# Mutational analysis of a nanobody designed against UreE

The target was the urease accessory protein UreE from Psychrobacter.

Target sequence: MKIYTQRLDKSDLNAVQQALIDSHKKAKNFLYLDFDTRQRSRFKAETQHQEAVGVDLPRTETIKNGSVLADNQGNLIQIMAAKQALIEVTADNSFDLMKGAYHLGNRHVPLMITPKALYFEPDHVLEAMLNQLRLRTQAVQAPFEPETGAYKGNHGGHSHGHDHSHRHGHSHD

Starting nanobody sequence (numbered sequentially along the chain): QVQLVETGGGLVQPGGSLRLSCTASGFTYSSDVMTWYRQAPGKQRELVAVIVISENETNYTDSVRGRFTISRDNTKNMVYLQMNSLKPEDTAVYYCNVRDSNSWGQGTQVTVSS

Backbone model:
């Protein structure tokens, strides 16, 4: 079983590594992971050929859609967001959709935002709240890439941005 | 269960040629991507060449582009690396691999005398 222990930035790939990744992209040969799995640093998964792989990253690393992982023998794999169950939120106008985003954000819901819809992981209480606000909800299957904060609180320790509730130090921006 | 056997290495003078062969067996499914790696003394194993069979495409690391050619035999499940204009810096153990393989062969030694 291959165990992937390192995440590579795109700038870290040399020319032939990039060529191998490009060949994988053309063949659509990816490791598909849902959002919850991508938040973990240690897990097992299966390729589309039902071969077991391991992931064991430092807890400081984050797996995103398109991330490239390496093992200790020069093997590379690319991660893509799997389709997963989501709730799609729509409204007759953008102002109502903004209210939905505010209420979901106030509850710290991981939220994917597009010009015409919001998406979040299924939750009956949140769906009921949105329906009371006259927003439409529908179950869908889609890749999930929720919004990230303006700053993560671990850029060289005590970084911050426009996180109004948790200012703990200086930001260089 | 994938078994890889590399052959065709040897001692050659600068400017010479060698043809490496790789036999791959024990597949549980058809492999679409076959590769050559090399490992020089004291260095990490590096990817040298790739062939994507379904796209009929090849790619190479810059140091070998124009000198090395990867190819395969559709009927024998074999992959080749034709190495021309060899240089001392090409001295290494050469390994073939297939995508999703969990194992390596013993490799074949290529030595280019200066």
């Amino acid at each position: 079983m291959k165990i992937y222990t390192q995440r590579l930035d795109k700038s870290d790939l040399n020319a032939v590594q990039q060529a191998l990744i490009d060949s994988h992209k053309k063949a659509k040969n990816f490791l598909y992971l849902d959002f919850d799995t991508r938040q973990r640093s240690r897990f097992k998964a299966e390729t589309q050929h039902q071969e077991a792989v391991g992931v064991d990253l430092p807890r400081t690393e984050t797996i995103k859609n398109g991330s490239v992982l390496a093992d200790n023998q020069g093997n590379l794999i690319q991660i893509m967001a799997a389709k997963q169950a989501l709730i799609e939120v729509t409204a007759d106008n953008s102002f109502d959709l903004m209210k939905g985003a505010y209420h979901l954000g106030n509850r710290h819901v991981p939220l994917m935002i597009t010009p015409k819809a919001l998406y979040f992981e299924p939750d009956h209480v949140l769906e009921a709240m949105l329906n009371q606000l006259r927003l439409r909800t529908q179950a869908v299957q889609a890749p999930f890439e929720p919004e990230t904060g303006a700053y993560k609180g671990n850029h060289g320790g005590h970084s911050h941005g426009h996180d109004h509730s948790h200012r703990h130090g200086h930001s260089h921006d | 269960q994938v078994q890889l056997v590399e052959t065709g290495g040897g001692l050659v003078q600068p400017g010479g040629s060698l043809r490496l062969s790789c036999t791959a067996s024990g597949f549980t499914y058809s492999s679409d991507v076959m590769t050559w790696y090399r490992q020089a003394p004291g260095k990490q194993r590096e990817l040298v060449a790739v062939i994507v069979i379904s796209e009929n495409e090849t790619n190479y690391t810059d140091s070998v582009r124009g000198r090395f050619t990867i190819s395969r035999d559709n009927t024998k499940n074999m992959v080749y690396l034709q190495m021309n204009s060899l240089k001392p810096e090409d001295t290494a153990v050469y390994y073939c691999n297939v995508r999703d393989s969990n194992s390596w062969g013993q490799g074949t030694q290529v030595t280019v005398s200066s």

All structures and mutational effects were predicted computationally, and none was measured in an experiment.

## The CDR1 and CDR3 loops

The first variant changed binder Tyr29 to Ser and Arg99 to Pro. Tyr29, in CDR1, had no persistent contact with UreE, and Arg99, in CDR3, only grazed target Ala27 and Asn29. Introducing these mutations raised the predicted affinity. Ser29 remained out of contact, whereas Pro99 rested against target His24. A compact, rigid ring may have fitted this helical surface better than a long, charged side chain, although the two mutations were not tested separately. This variant became the working design.

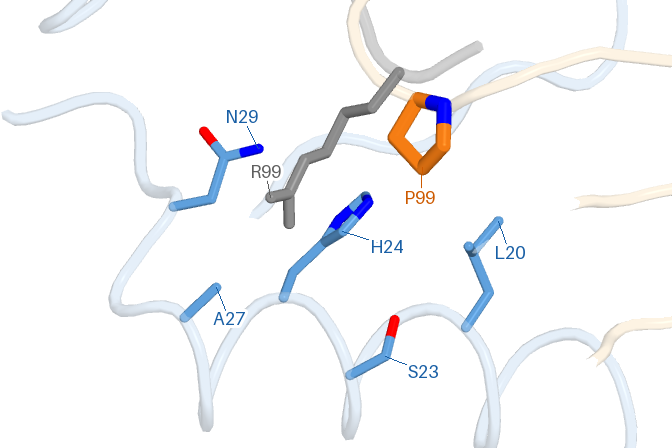
Binder Arg99 to Pro near target Leu20, Ser23, His24, Ala27 and Asn29, with the old side chain in gray, the new one in orange and target residues in blue. The close-ups each come from a single predicted structure, whose polar contacts are dashed; some don't hold up in repeat predictions, and the text doesn't count them.

## The CDR2 contact with target Lys26

Binder Glu55 to Tyr was next combined with Asp100 to Glu. Glu55 lay against target Lys26 and formed a salt bridge with it, while Asp100 lightly contacted target Asn29 and Glu51. Computed affinity following these mutations turned out far lower. The variant could not be placed reliably on the target, so its contacts were unknown. Tyrosine could not have preserved the charge pair, but the longer acid at position 100 may equally have been responsible.

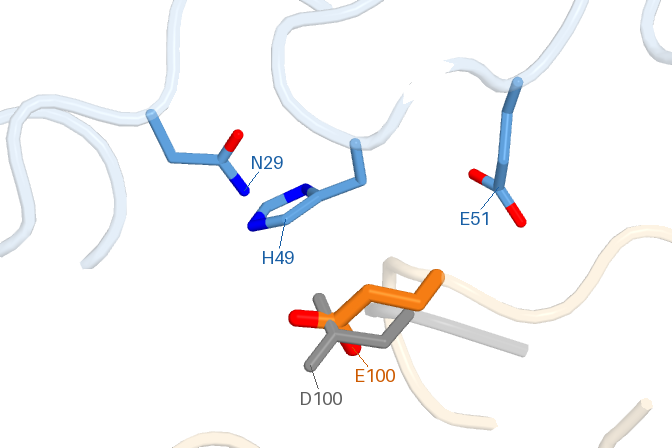
Binder Asp100 to Glu, with target Asn29, His49 and Glu51.

Another variant carried Thr35 to Tyr and Glu55 to Asp, altering a marginal contact with target Leu20 and the salt bridge to target Lys26. The pair was predicted to strongly disfavor complex formation, and no dependable binding geometry emerged. Aspartate retained the charge with a shorter reach, and tyrosine may have been too bulky for the space beside target Leu20.

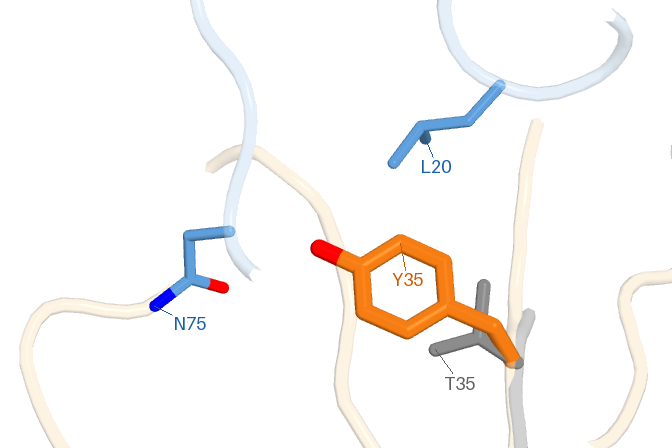
Binder Thr35 to Tyr, with target Leu20 and Asn75.

Glu55 to Trp was then paired with Ser101 to Thr. In the working design, Glu55 engaged target Lys26, and Ser101 made a backbone hydrogen bond to target Lys2. Introducing both mutations sharply lowered the modelled affinity and left the bound arrangement uncertain. Possible causes were the large, uncharged indole and the branching of threonine, which can alter the conformation that a backbone hydrogen bond requires. None of the Glu55 variants was retained.

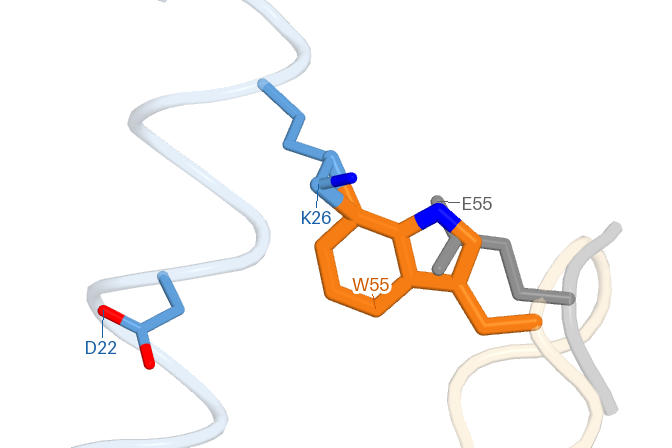
Binder Glu55 to Trp, with target Asp22 and Lys26.

## CDR2 along the target helix

Binder Asn59, which sat against target Ala15, Val16 and Ala19, was changed to Leu, together with Asp100 to Gln at the fringe of target Asn29 and Glu51. Predicted affinity following these mutations was much lower, and the complex could not be modelled with confidence. Leucine would ordinarily suit such nonpolar neighbors, so its shape or the accompanying glutamine may have been at fault.

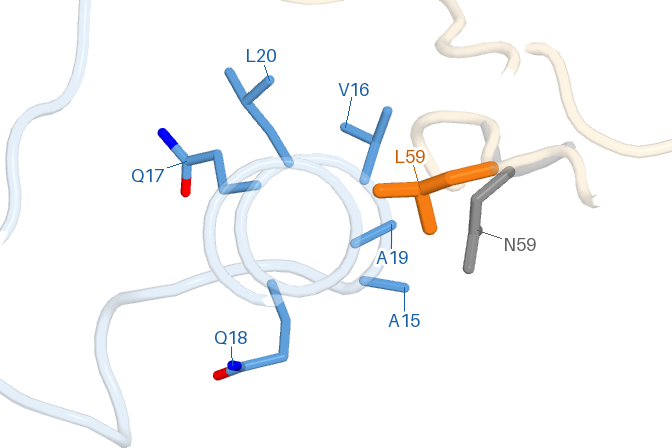
Binder Asn59 to Leu, laid onto the earlier design's pose, with target residues Ala15 through Leu20.

The next variant combined Asn59 to Gln, at the same nonpolar patch, with Asn102 to Asp. Binder Asn102 made only glancing contact with target Lys2 and Glu51. These mutations were expected to strongly disfavor complex formation, and the working design was kept. No trustworthy pose was available to explain the result, although repulsion between Asp102 and target Glu51 was plausible.

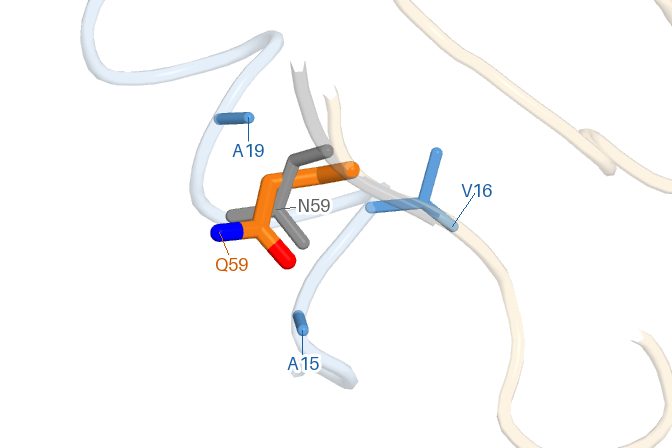
Binder Asn59 to Gln, with target Ala15, Val16 and Ala19.

Val52 to Met was tested with Asn102 to Ser. Binder Val52 just reached target Ser23, and Asn102 skirted target Lys2 and Glu51. Introducing the pair greatly raised the predicted affinity. Met52 extended across target Ser23, Lys26 and Ala27, and Ser102 settled against target Glu51. Elsewhere, binder Val33 gained contact with target Ser23 and His24, as did binder Thr35 with target Leu20. Binder Val50 and Asn59 lost contact with target Val16, and Glu55 lost its salt bridge, which was evidently dispensable here. The gain may have reflected a better overall seating on the helix, but could not be assigned to either mutation. Both were carried into the working design.

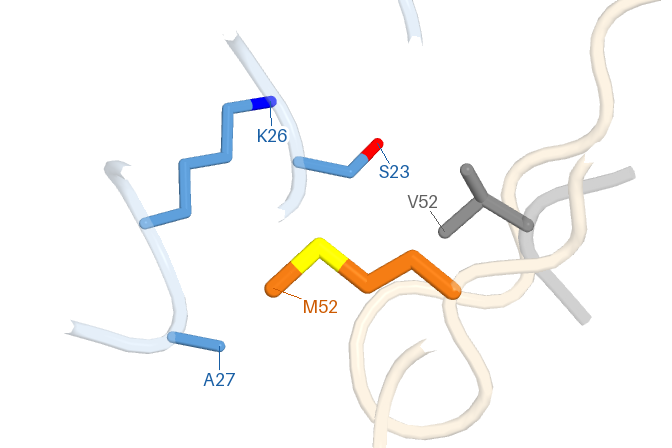
Binder Val52 to Met, with target Ser23, Lys26 and Ala27.

Met52 to Ser and Glu57 to Lys were then made together. Binder Met52 covered target Ser23, Lys26 and Ala27, and Glu57 formed a salt bridge with target Lys26. Computed affinity following these mutations turned out essentially unchanged. Ser52 only brushed target Ser23 and Lys57 had no lasting partner, but binder Glu55 gained a hydrogen bond to target Ser23. That bond may have compensated, or the lost contacts may have contributed less than their appearance suggested. The working design kept Met52 and Glu57.

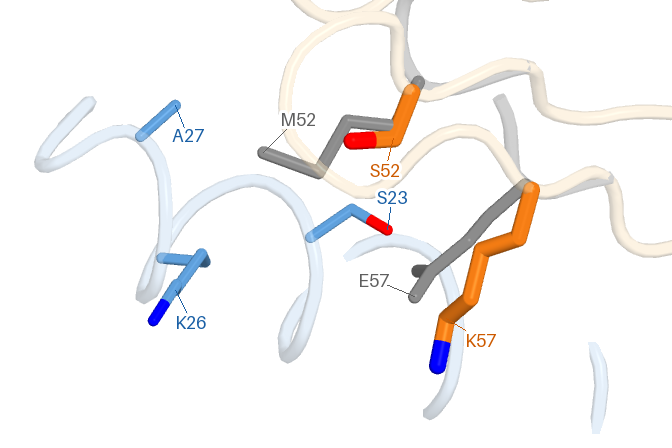
Binder Met52 to Ser and Glu57 to Lys, with target Ser23, Lys26 and Ala27.

## The target loops and the start of the helix

In CDR3, Asn97 to Tyr was combined with Ser102 to His. Asn97 was hydrogen bonded to target Asn75, and Ser102 lay against target Glu51. The mutations were predicted to disfavor complex formation and were not retained. The binder adopted a different pose, in which Tyr97 contacted target His24, both new residues hydrogen bonded to target Asn29, and His102 also bonded to and rested on target His49. The larger rings probably could not be accommodated in the earlier orientation.

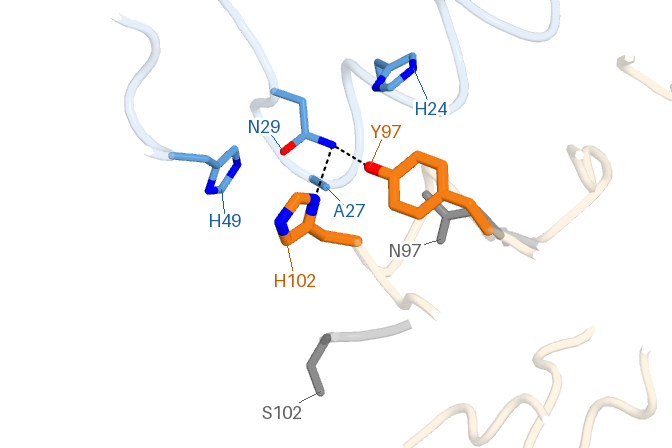
Binder Ser102 to His and Asn97 to Tyr, with the old binder laid onto the new pose beside target His24, Ala27, Asn29 and His49.

Ser29 to Thr was paired with Asn59 to Gln. Binder Ser29 had no stable target partner, while Asn59 contacted target Ala19. Introducing these mutations lowered the expected affinity. Thr29 stayed unengaged, and Gln59 reached target Ala15, Val16 and Ala19. Binder Val50 regained target Val16 and the Glu55 salt bridge returned, but binder Val33 lost target His24, and Thr35 and Val50 lost target Leu20. The longer side chain may have drawn the binder away from more useful packing in the middle of the helix.

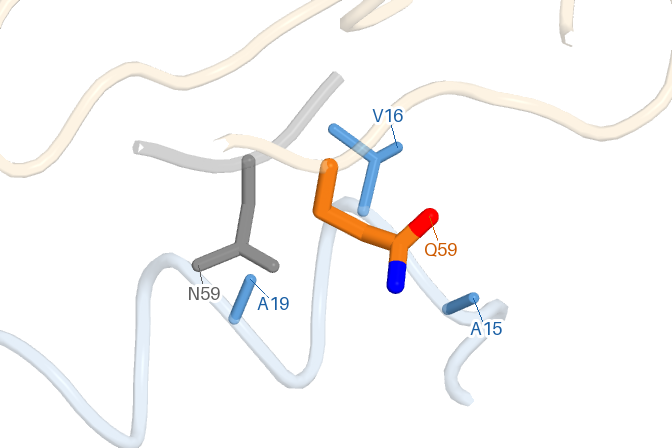
Binder Asn59 to Gln beside target Ala15, Val16 and Ala19.

Asn59 to Val and Asn97 to Gly replaced the binder residues that contacted target Ala19 and Asn75, respectively. Together they were computed to strongly disfavor complex formation. Val59 lay against target Ala15, Val16 and Ala19, whereas Gly97 made no consistent contact. The binder's Val50 contact with target Val16 and its Glu55 salt bridge again returned, while binder Val33, Thr35 and Leu47 lost target His24, Leu20 and Gln17, respectively. A similar shift along the helix, compounded by the missing hydrogen bond, could explain the larger penalty.

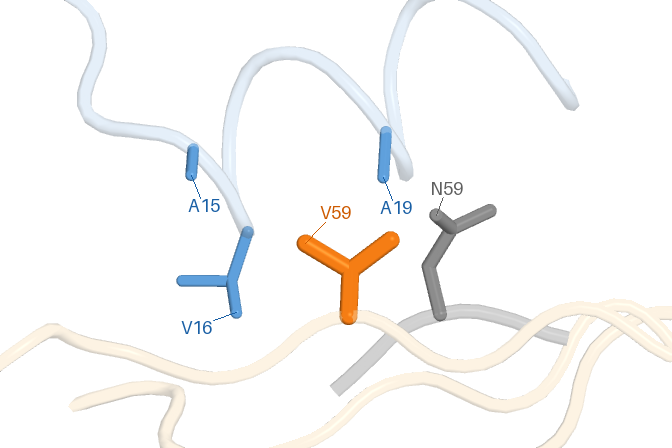
Binder Asn59 to Val, with target Ala15, Val16 and Ala19.

Ser29 to Val, at a position without regular target contact, was combined with Ser101 to Thr, at the backbone hydrogen bond to target Lys2. Modelled affinity following these mutations turned out far lower, with no well-defined complex. Both variants containing Thr101 had thus fared poorly, which suggested that branching was unwelcome there, although each carried a second mutation.

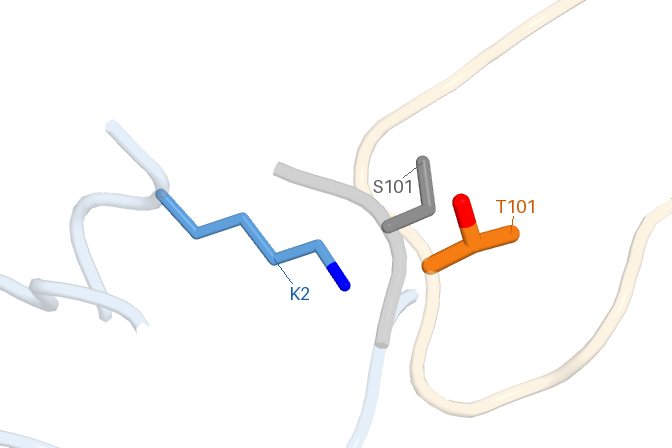
Binder Ser101 to Thr, with target Lys2.

Thr35 to Asn was tested with Asn97 to Pro. Binder Thr35 rested on target Leu20, and Asn97 bonded to target Asn75. Introducing the pair greatly lowered the predicted affinity, leaving the working design as it was. Asn35 scarcely reached target Leu20, and Pro97 had no enduring contact. Binder Met52 also lost target Ala27, and Trp104 lost its hydrogen bond to target Gln73. Every replacement of Asn97 had removed the bond to target Asn75 and accompanied a decline, consistent with an anchoring role for this amide.

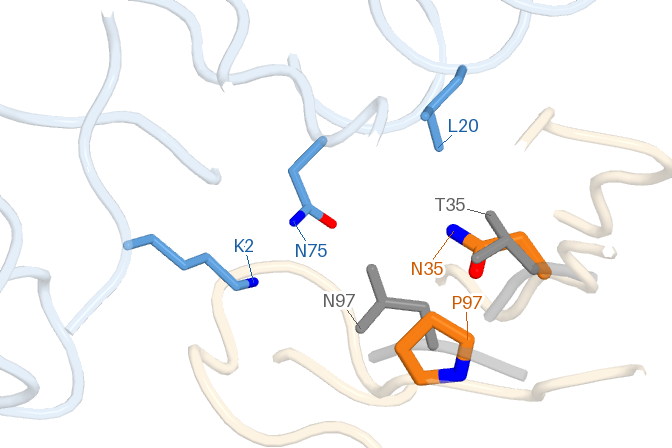
Binder Thr35 to Asn and Asn97 to Pro, with target Lys2, Leu20 and Asn75.

## The surfaces around target Lys26 and Glu51

Glu57 to Tyr and Ser102 to Gly altered the binder's salt bridge to target Lys26 and its contact with target Glu51. The pair was predicted to strongly disfavor complex formation and was discarded. No reliable pose was obtained. Because the Lys57 variant had tolerated loss of the salt bridge, aromatic bulk at position 57 or added flexibility at position 102 seemed the likelier cause.

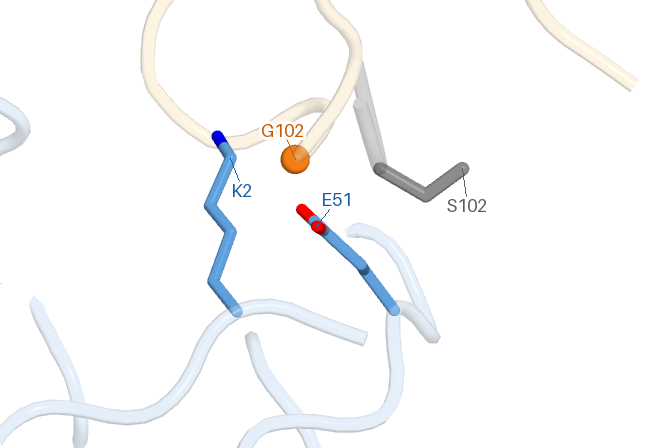
Binder Ser102 to Gly, laid onto the earlier design's pose, with target Lys2 and Glu51.

Met52 to Leu was combined with Asp100 to Gly. Binder Met52 spanned target Ser23, Lys26 and Ala27, and Asp100 grazed target His49 and Glu51. Predicted affinity following these mutations turned out higher, and both were retained. Leu52 kept target Ser23 and Lys26, Gly100 remained peripheral, and binder Thr35 lost its packing against target Leu20. The contacts did not explain the improvement. Removing a negative charge near target Glu51, or substituting the less flexible leucine, may have helped.

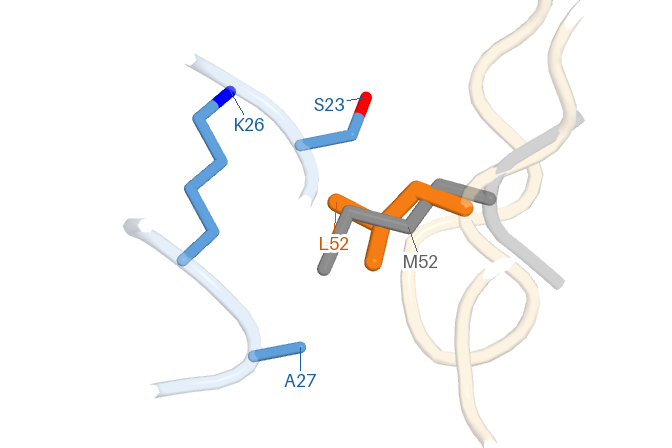
Binder Met52 to Leu, with target Ser23, Lys26 and Ala27.

## The interface as a whole

This last variant was the best overall, with a confidently modelled interface and a predicted affinity far above that of the starting nanobody. It carried Tyr29 to Ser, Val52 to Leu, Arg99 to Pro, Asp100 to Gly and Asn102 to Ser.

Final sequence: QVQLVETGGGLVQPGGSLRLSCTASGFTSSSDVMTWYRQAPGKQRELVAVILISENETNYTDSVRGRFTISRDNTKNMVYLQMNSLKPEDTAVYYCNVPGSSSWGQGTQVTVSS

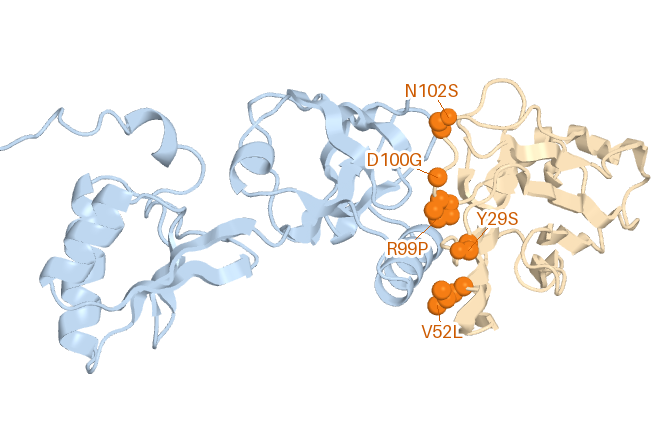
The whole final complex, with the target in pale blue, the binder in pale orange and side chains that differ from the start as orange spheres.

The predictions favored a largely aliphatic binder surface along the target helix. Binder Leu47 covered target Val16, Gln17 and Leu20, Val50 met target Leu20, Val33 met target Ser23 and His24, and Thr61 met target Val16. Leucine or methionine suited binder position 52, and Glu57 paired with target Lys26, although one variant gave up that salt bridge and most of the position 52 packing at little predicted cost. Asparagine was preferred at position 59, against target Ala19.

At the target loops, the predictions favored hydrogen bonds from binder Asn97 to target Asn75 and, through the backbone, from Ser101 to target Lys2. Framework Tyr37 and Trp104, which were never varied, added aromatic packing and hydrogen bonds at the target Gly74 backbone and target Gln73, respectively. Compact, uncharged residues suited the rest of this CDR3 stretch: Pro99 against target His49, Gly100 and Ser102.

Because mutations were always paired, the features to avoid remained inferences. The predictions disfavored variants that replaced binder Thr35, Glu55, Asn59 or Asn97, placed tyrosine at 57, lengthened residue 100, branched residue 101, or put Asp, His or Gly at 102. They favored preserving the binder's seating on the middle of the helix over adding contacts at its start.